The target is a ubiquitin-like domain-containing protein from Caenorhabditis, with this sequence: MQIVVRPISGIDFTLSVEDNQTVQELKENIKNKTGVPVDQMRLIHRGRQLSNETELGTRNFKELDIVFMLLRLLSCSKCPC

Our starting binder is a 94-residue minibinder: SDEFFSESSDKSAKKRMILKILRKVKKDLKKNGADKETIKSVFKALLEIIKKVLGLSAKIVKNIEEFFDQGEEEDANEQIDIFIEFFENVIKLQ

The two are predicted to dock like this:
């Protein structure tokens, strides 16, 4: 099935996903498309953050559901906060 | 009124001011035990202010509004945290 990944200020794109994939694997696929490192990436689906270990099949994804992609914010640019 | 120098300098100051307001709003909503409807109303009002102050594009405004409509989080504190992070992302990318 396909989902829509929506970056805050980028262009939406679709990814094919399977129920037995994890969110970690989804993030790896997004990294391959966008270059955003997995550890800087937060995915929000239906107002809930997706944890890396969650299997996509447990999230009840519908065809073309929107997954918002946020960047992990380091307010001081990688310095200790 | 939008000289390049003035607009660029103004925008950084506006972003800092809005991020400061977001931090205060976060604290006040959690301190007052705001319910989910109050939280959404506050962030919708903030969206209108931020839209005017930073000149958000119609696409970004639509994305924020769609994000509000998707909210299934039942924990009010988690909802506040998610909305704050979403807005911080929008602001920092301006």
């Amino acid at each position: 099935m396909q989902i829509v990944v929506r970056p805050i200020s980028g262009i939406d794109f679709t990814l094919s996903v399977e129920d037995n994939q994890t969110v970690q694997e989804l993030k790896e696929n997004i990294k391959n498309k966008t270059g955003v490192p997995v550890d800087q990436m937060r995915l929000i689906h239906r107002g809930r953050q997706l944890s890396n270990e969650t299997e996509l099949g447990t999230r009840n994804f519908k065809e073309l559901d929107i997954v918002f992609m946020l960047l992990r914010l380091l307010s001081c640019s990688k310095c200790p906060c | 009124s939008d000289e390049f120098f003035s607009e660029s300098s103004d925008k950084s100051a506006k972003k800092r001011m809005i991020l400061k307001i977001l931090r205060k709003v976060k604290k006040d909503l959690k301190k007052n035990g705001a319910d989910k409807e109050t939280i959404k109303s506050v962030f919708k009002a903030l969206l209108e202010i931020i839209k005017k102050v930073l000149g958000l594009s119609a696409k970004i405004v639509k994305n924020i509004e769609e994000f509000f409509d998707q909210g299934e989080e039942e924990d009010a504190n988690e909802q506040i945290d998610i909305f704050i992070e979403f807005f911080e992302n929008v602001i920092k990318l301006q």

The site lies on the target's strands and neighbouring loops. It offers a hydrophobic patch, including I8, I44, F68, L70 and L73, bordered by the arginines R6, R42, R46, R48 and R72.

The binder meets it with helix 3, helix 4 and the loop between them. Its F67 and F86 sit on the patch, its E66 and E85 form salt bridges with target R6 and R42, and its E72 lies against target R46. Every structure we discuss, and every gain, loss or lack of change, is a computational estimate rather than a measurement. Mutations always refer to the binder.

## Trial 1: Loop and helix 4

We begin with E72Q and N89Y, and predicted affinity decreases. Binder E72 makes a backbone hydrogen bond with target R46, whereas Q72 only grazes that residue, although binder Q70 and E73 pick up bonds to its backbone. On helix 4, Y89 packs against target I8, L70 and L71 but gives up the asparagine's hydrogen bond to the L71 backbone. Either mutation could be responsible, and we keep the starting design.

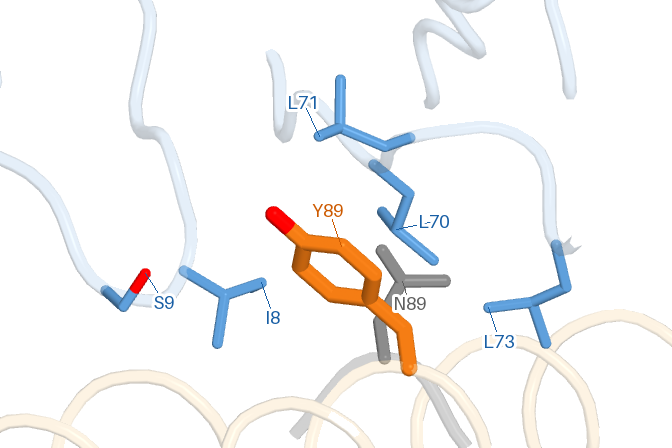
N89Y beside target I8, L70 and L71, with the old side chain gray, the new one orange and target residues blue. Here and below, any dashes link polar atoms that lie close in one sampled model; the description keeps to bonds found in a majority of the models.

## Trial 2: Position 89

N89Y on its own is predicted to weaken binding. No reliable bound structure emerges, so we cannot inspect the tyrosine's contacts. A reasonable inference is that this spot suits a small side chain that can bond to the target's backbone. N89 stays.

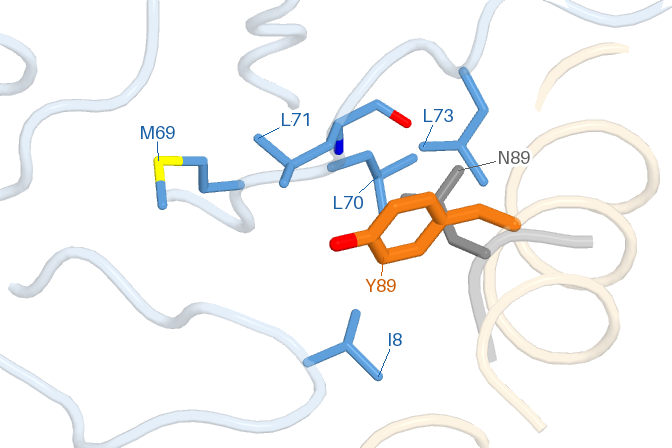
N89Y with target I8, L70 and L71.

## Trial 3: Helices 3 and 4

Together, N63W, E66W and V90L are predicted to diminish binding. Binder N63 and E66 both engage target R6, while V90 just brushes target I8. The mutant's placement is uncertain, but tryptophans cannot supply a salt bridge and may crowd the arginine. We discard all three.

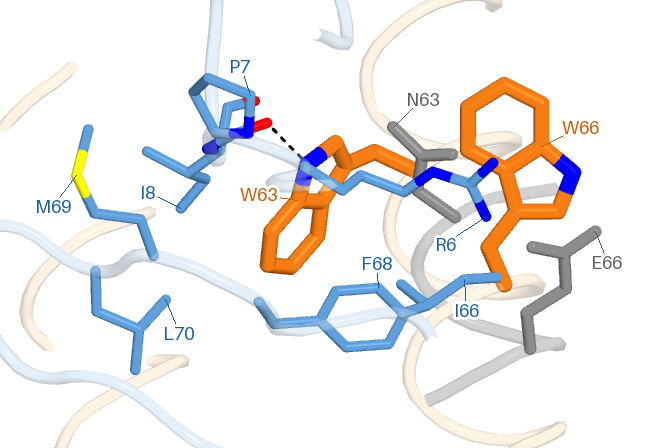
N63W and E66W near target R6, I66 and F68.

## Trial 4: Positions 71 and 86

With G71S and F86Y, predicted affinity increases greatly. Yet the contacts hardly change. Like the glycine, binder S71 only skims target R46 and G47, and Y86 covers the same target I8, F68 and L70 as the phenylalanine. Serine might restrain the loop, and tyrosine adds a hydroxyl while keeping the ring, but the contacts do not explain the gain or tell us which mutation matters. This becomes the best design so far.

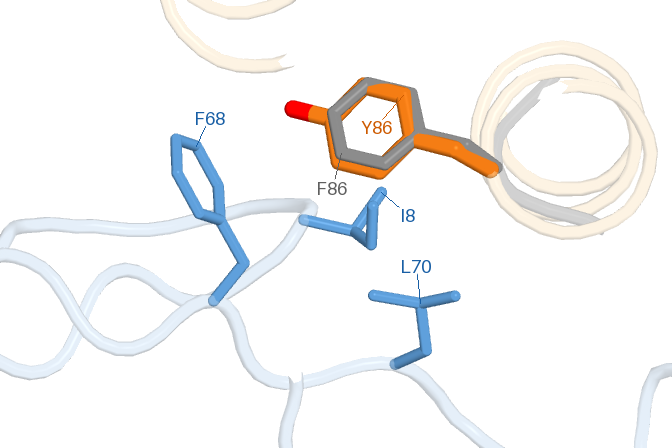
F86Y with target I8, F68 and L70.

## Trial 5: Helices 1 and 4

Next come A13G, I82T and L93A, which are predicted to strengthen binding. Binder T82 settles against target I44, which the isoleucine only grazed, perhaps because the smaller side chain fits better. Binder A93 largely gives up the leucine's packing on target I8, and position 13 has no steady contact in either form. We carry all three forward without being able to divide the credit.

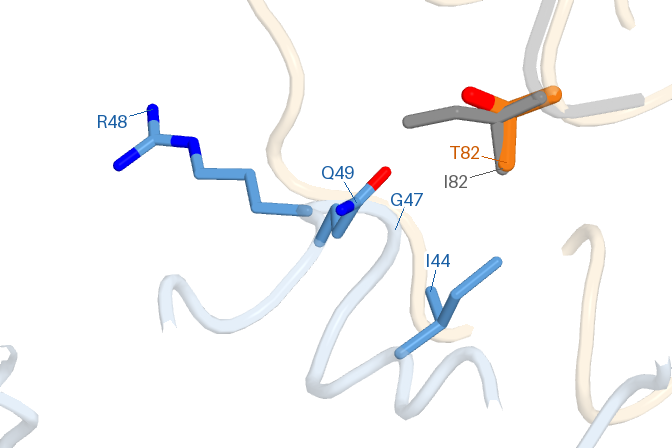
I82T with target I44, G47, R48 and Q49.

## Trial 6: Positions 72 and 89

E72P and N89D bring a large decrease in predicted affinity. In the best design so far, binder E72 has a salt bridge with target R46 and backbone hydrogen bonds to R46 and R48. Proline has neither the charge nor a backbone NH. Aspartate, in turn, lacks the amide that N89 probably uses to bond to the target's L71 backbone. These remain inferences, since the mutant cannot be placed reliably, and we drop both mutations.

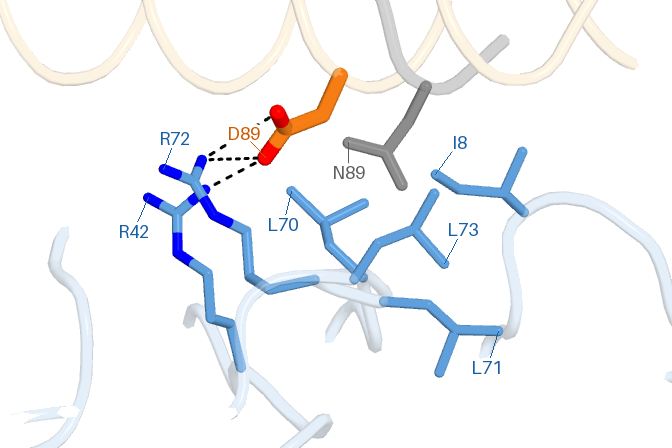
N89D near target I8, L70 and L71.

## Trial 7: Three alanines

F5A, I64A and E85A are predicted to boost binding. Binder positions 5 and 64 make no steady target contact before or after. At 85, alanine loses the salt bridge with target R42 and most of the packing on target L70. The contacts therefore offer no explanation, though they suggest that this salt bridge is dispensable. All three alanines join the best design so far.

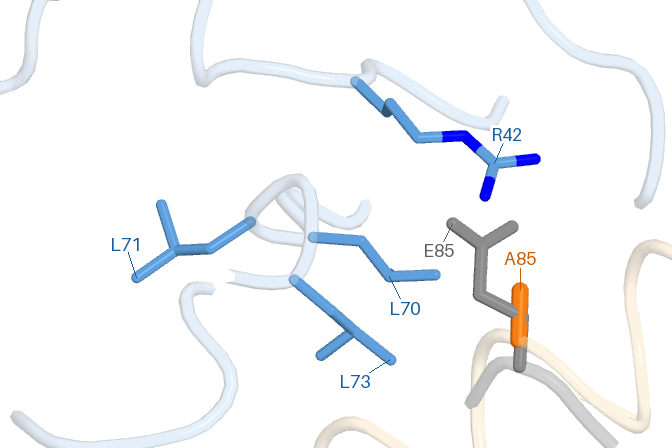
E85A with target R42 and L70.

## Trial 8: Helix 3 and the loop

When we combine N63D, E66D and S71L, predicted affinity decreases sharply. On paper the contacts look attractive: both aspartates form salt bridges with target R6, and the binder's new leucine packs against target G47. However, binder N63's hydrogen bond to R6 is gone, as is binder E73's packing on target R48. The leucine may disturb the loop, or the aspartates, which suit helices poorly, may unsettle helix 3. None is retained.

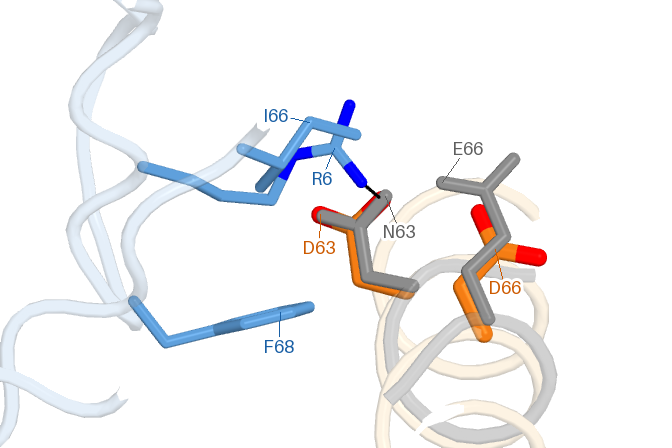
N63D and E66D with target R6, I66 and F68.

## Trial 9: Positions 63, 86 and 89

N63Q, Y86F and N89W are predicted to weaken binding substantially. There is no dependable structure to examine. Glutamine lengthens a side chain that bonds to target R6, phenylalanine undoes part of trial 4, and tryptophan puts bulk where tyrosine already fared poorly. Position 89 is a plausible suspect but is not isolated here, and we set all three aside.

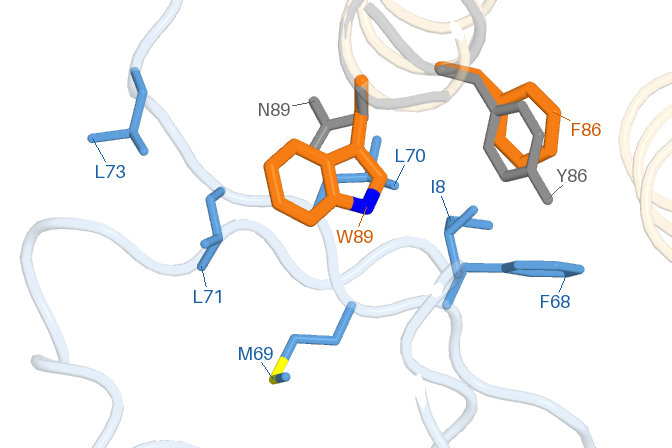
N89W and Y86F near target I8, F68, L70 and L71.

## Trial 10: Positions 66, 73 and 74

For E66R, E73L and E74W, predicted affinity decreases steeply. Binder R66 puts a positive charge next to target R6, in place of a salt bridge. In the loop, the new leucine loses the glutamate's packing on target R48, and binder E72 loses its salt bridge with target R46 and its backbone bond to R48. Binder W74 does reach target G47, but stripping acids from beside these arginines probably costs more. We keep the glutamates.

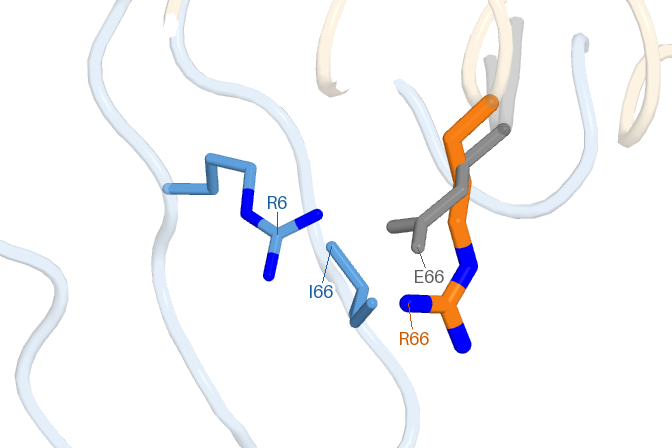
E66R with target R6 and I66.

## Trial 11: Positions 75 and 85

D75N and A85E leave predicted affinity about the same. Binder position 75 has no steady target contact either way, while E85 recovers its salt bridge with target R42 and its packing on target L70. Restoring them brings no evident benefit, which hints that the gain in trial 7 owes something to the other alanines. Neither mutation is adopted.

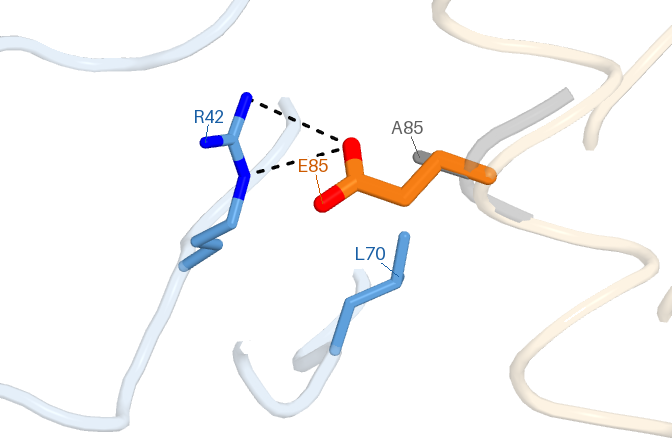
A85E with target R42 and L70.

## Trial 12: Positions 11 and 81

With K11L and D81E, we see essentially no change in predicted affinity. Neither binder position, on helix 1 or helix 4, touches the target steadily before or after, which fits the neutral result. The best design so far stands.

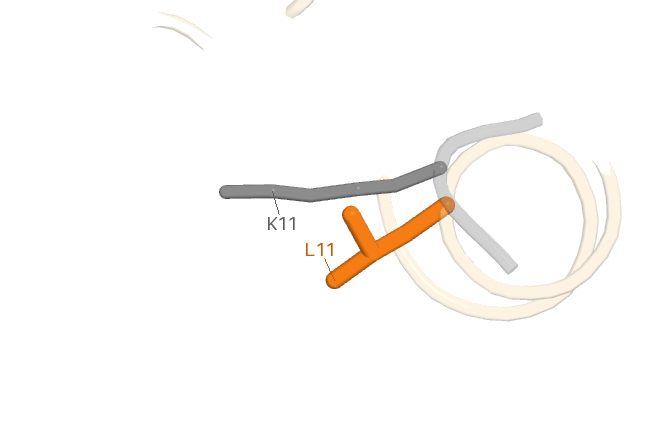
K11L, with no target residue close enough to draw.

## Trial 13: Position 33

G33K is predicted to have little effect on binding. This binder loop position makes no steady target contact as glycine or lysine, so the added charge presumably has nothing to act on. We keep the glycine.

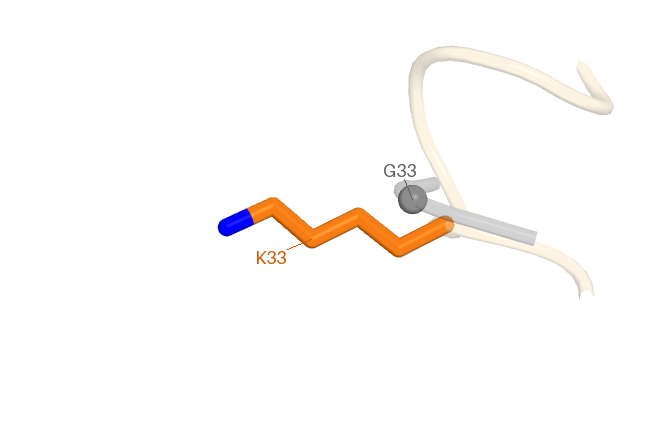
G33K, with no target residue near enough to show.

## Trial 14: Position 85

A85Y is predicted to strengthen binding, and here we can credit a single mutation. Where alanine only skims target R42 and L70, tyrosine packs against R42, I44, L70 and L73 and hydrogen-bonds to the backbone of target L71. The ring seems to fill space that neither alanine nor glutamate uses fully, with the hydroxyl probably providing a polar anchor. Y85 goes into the best design so far.

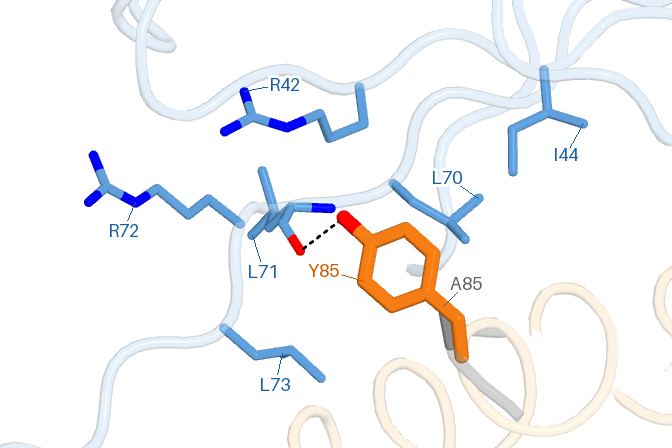
A85Y with target R42, I44, L70, L71 and L73.

## Trial 15: Positions 70 and 89

Q70W and N89A are predicted to diminish binding considerably. Binder W70 packs on target I66, which the glutamine only brushed. Binder A89 still touches target I8 and L70 but loses the hydrogen bond to the L71 backbone, and binder E88 comes away from target L73. This suggests that small size alone is not enough at 89, although the tryptophan may share the blame. We take neither forward.

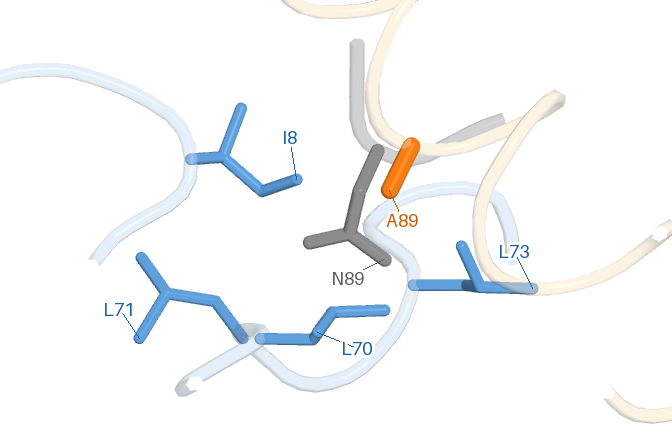
N89A with target I8, L70, L71 and L73.

## Trial 16: Helix 3

Predicted affinity decreases dramatically with N63E, E66S and F67S. No trustworthy arrangement of the complex is found. The serines remove both the acid that pairs with target R6 and the ring that covers target I44 and F68, and a new acid at 63 apparently cannot compensate. Helix 3 stays as it was.

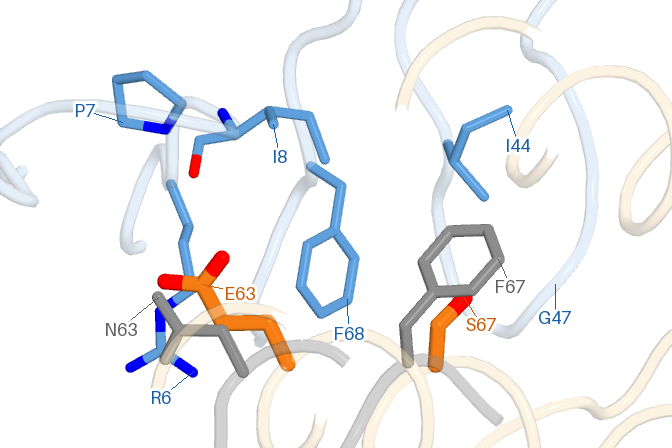
N63E and F67S near target R6, I44 and F68.

## Trial 17: Positions 70, 85 and 86

Q70E, Y85F and Y86K together are predicted to weaken binding greatly. Again the binder's placement is uncertain. Lysine replaces the ring on target I8, F68 and L70 with a charge, which should suit that hydrophobic surface poorly. Binder position 85 also loses its hydroxyl, and the lightly engaged position 70 gains an acid, so we cannot single out a cause. All three are rejected.

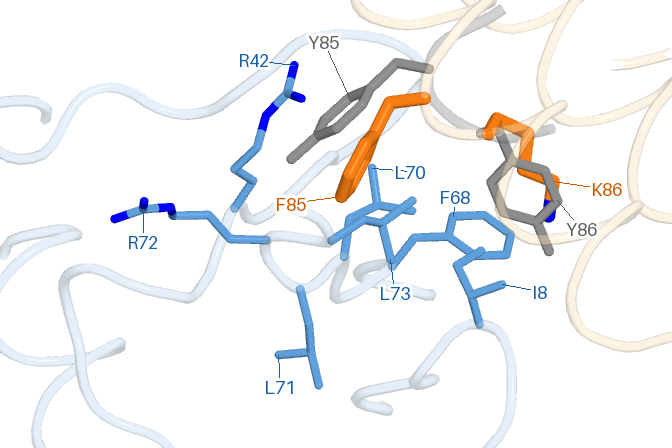
Y85F and Y86K near target I8, R42, F68 and L70.

## Trial 18: Positions 85 and 86

Y85F with Y86I gives a large decrease in predicted affinity. Binder F85 still packs around target R42 and L70, but loses target I44, L73 and the hydrogen bond to the L71 backbone. Binder I86 holds target I8 and L70 but no longer reaches F68. Nearby, binder E88 and N89 lose their packing on target L73 and I8, respectively. Hydrophobicity alone seems insufficient here, and both tyrosines stay.

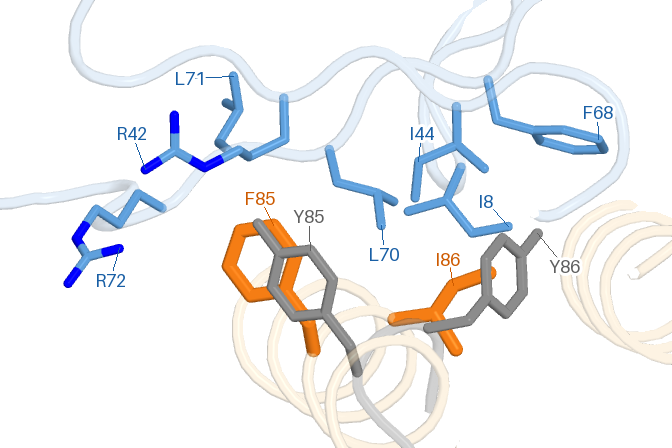
Y85F and Y86I with target I8, R42, I44, F68, L70 and L71.

## What this target wants

The best design overall comes from trial 14 and carries F5A, A13G, I64A, G71S, I82T, E85Y, F86Y and L93A. Its interface is modelled with confidence, and its predicted affinity is far higher than that of the starting design.

Here is its sequence: SDEFASESSDKSGKKRMILKILRKVKKDLKKNGADKETIKSVFKALLEIIKKVLGLSAKIVKNAEEFFDQSEEEDANEQIDTFIYYFENVIKAQ

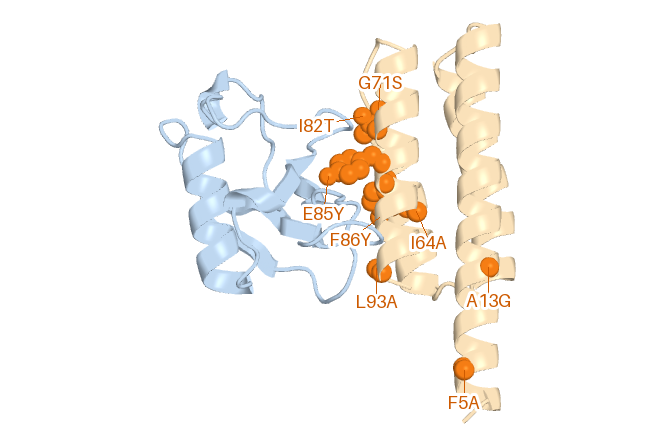
The whole final complex, with the target pale blue, the binder pale orange and side chains that differ from the start as orange spheres.

The predictions favor aromatic rings over the target's hydrophobic patch: binder F67 on I44 and F68, Y86 on I8, F68 and L70, and Y85 reaching from R42 to L73. Tyrosine at 85 has the most direct support, since its gain is isolated. Beside these rings, they favor a compact threonine at binder position 82 and an asparagine at 89, which, like Y85, hydrogen-bonds to the backbone of target L71.

Around the rim, they favor keeping the polar partners: binder N63 and E66 for target R6, binder E72 and E73 for target R46 and R48, and a small serine at loop position 71. Binder K59's bond to the backbone of target G10 persists but goes untested.

They disfavor replacing N89, exchanging the central rings for lysine, serine or isoleucine, putting a positive charge beside target R6, and trading the loop's acids for other side chains, though most of this evidence comes from combined mutations. Extra salt bridges alone bring no reliable predicted gain. What the predictions favor is close aromatic packing, anchored by hydrogen bonds to the target's backbone and edged with well-placed acids.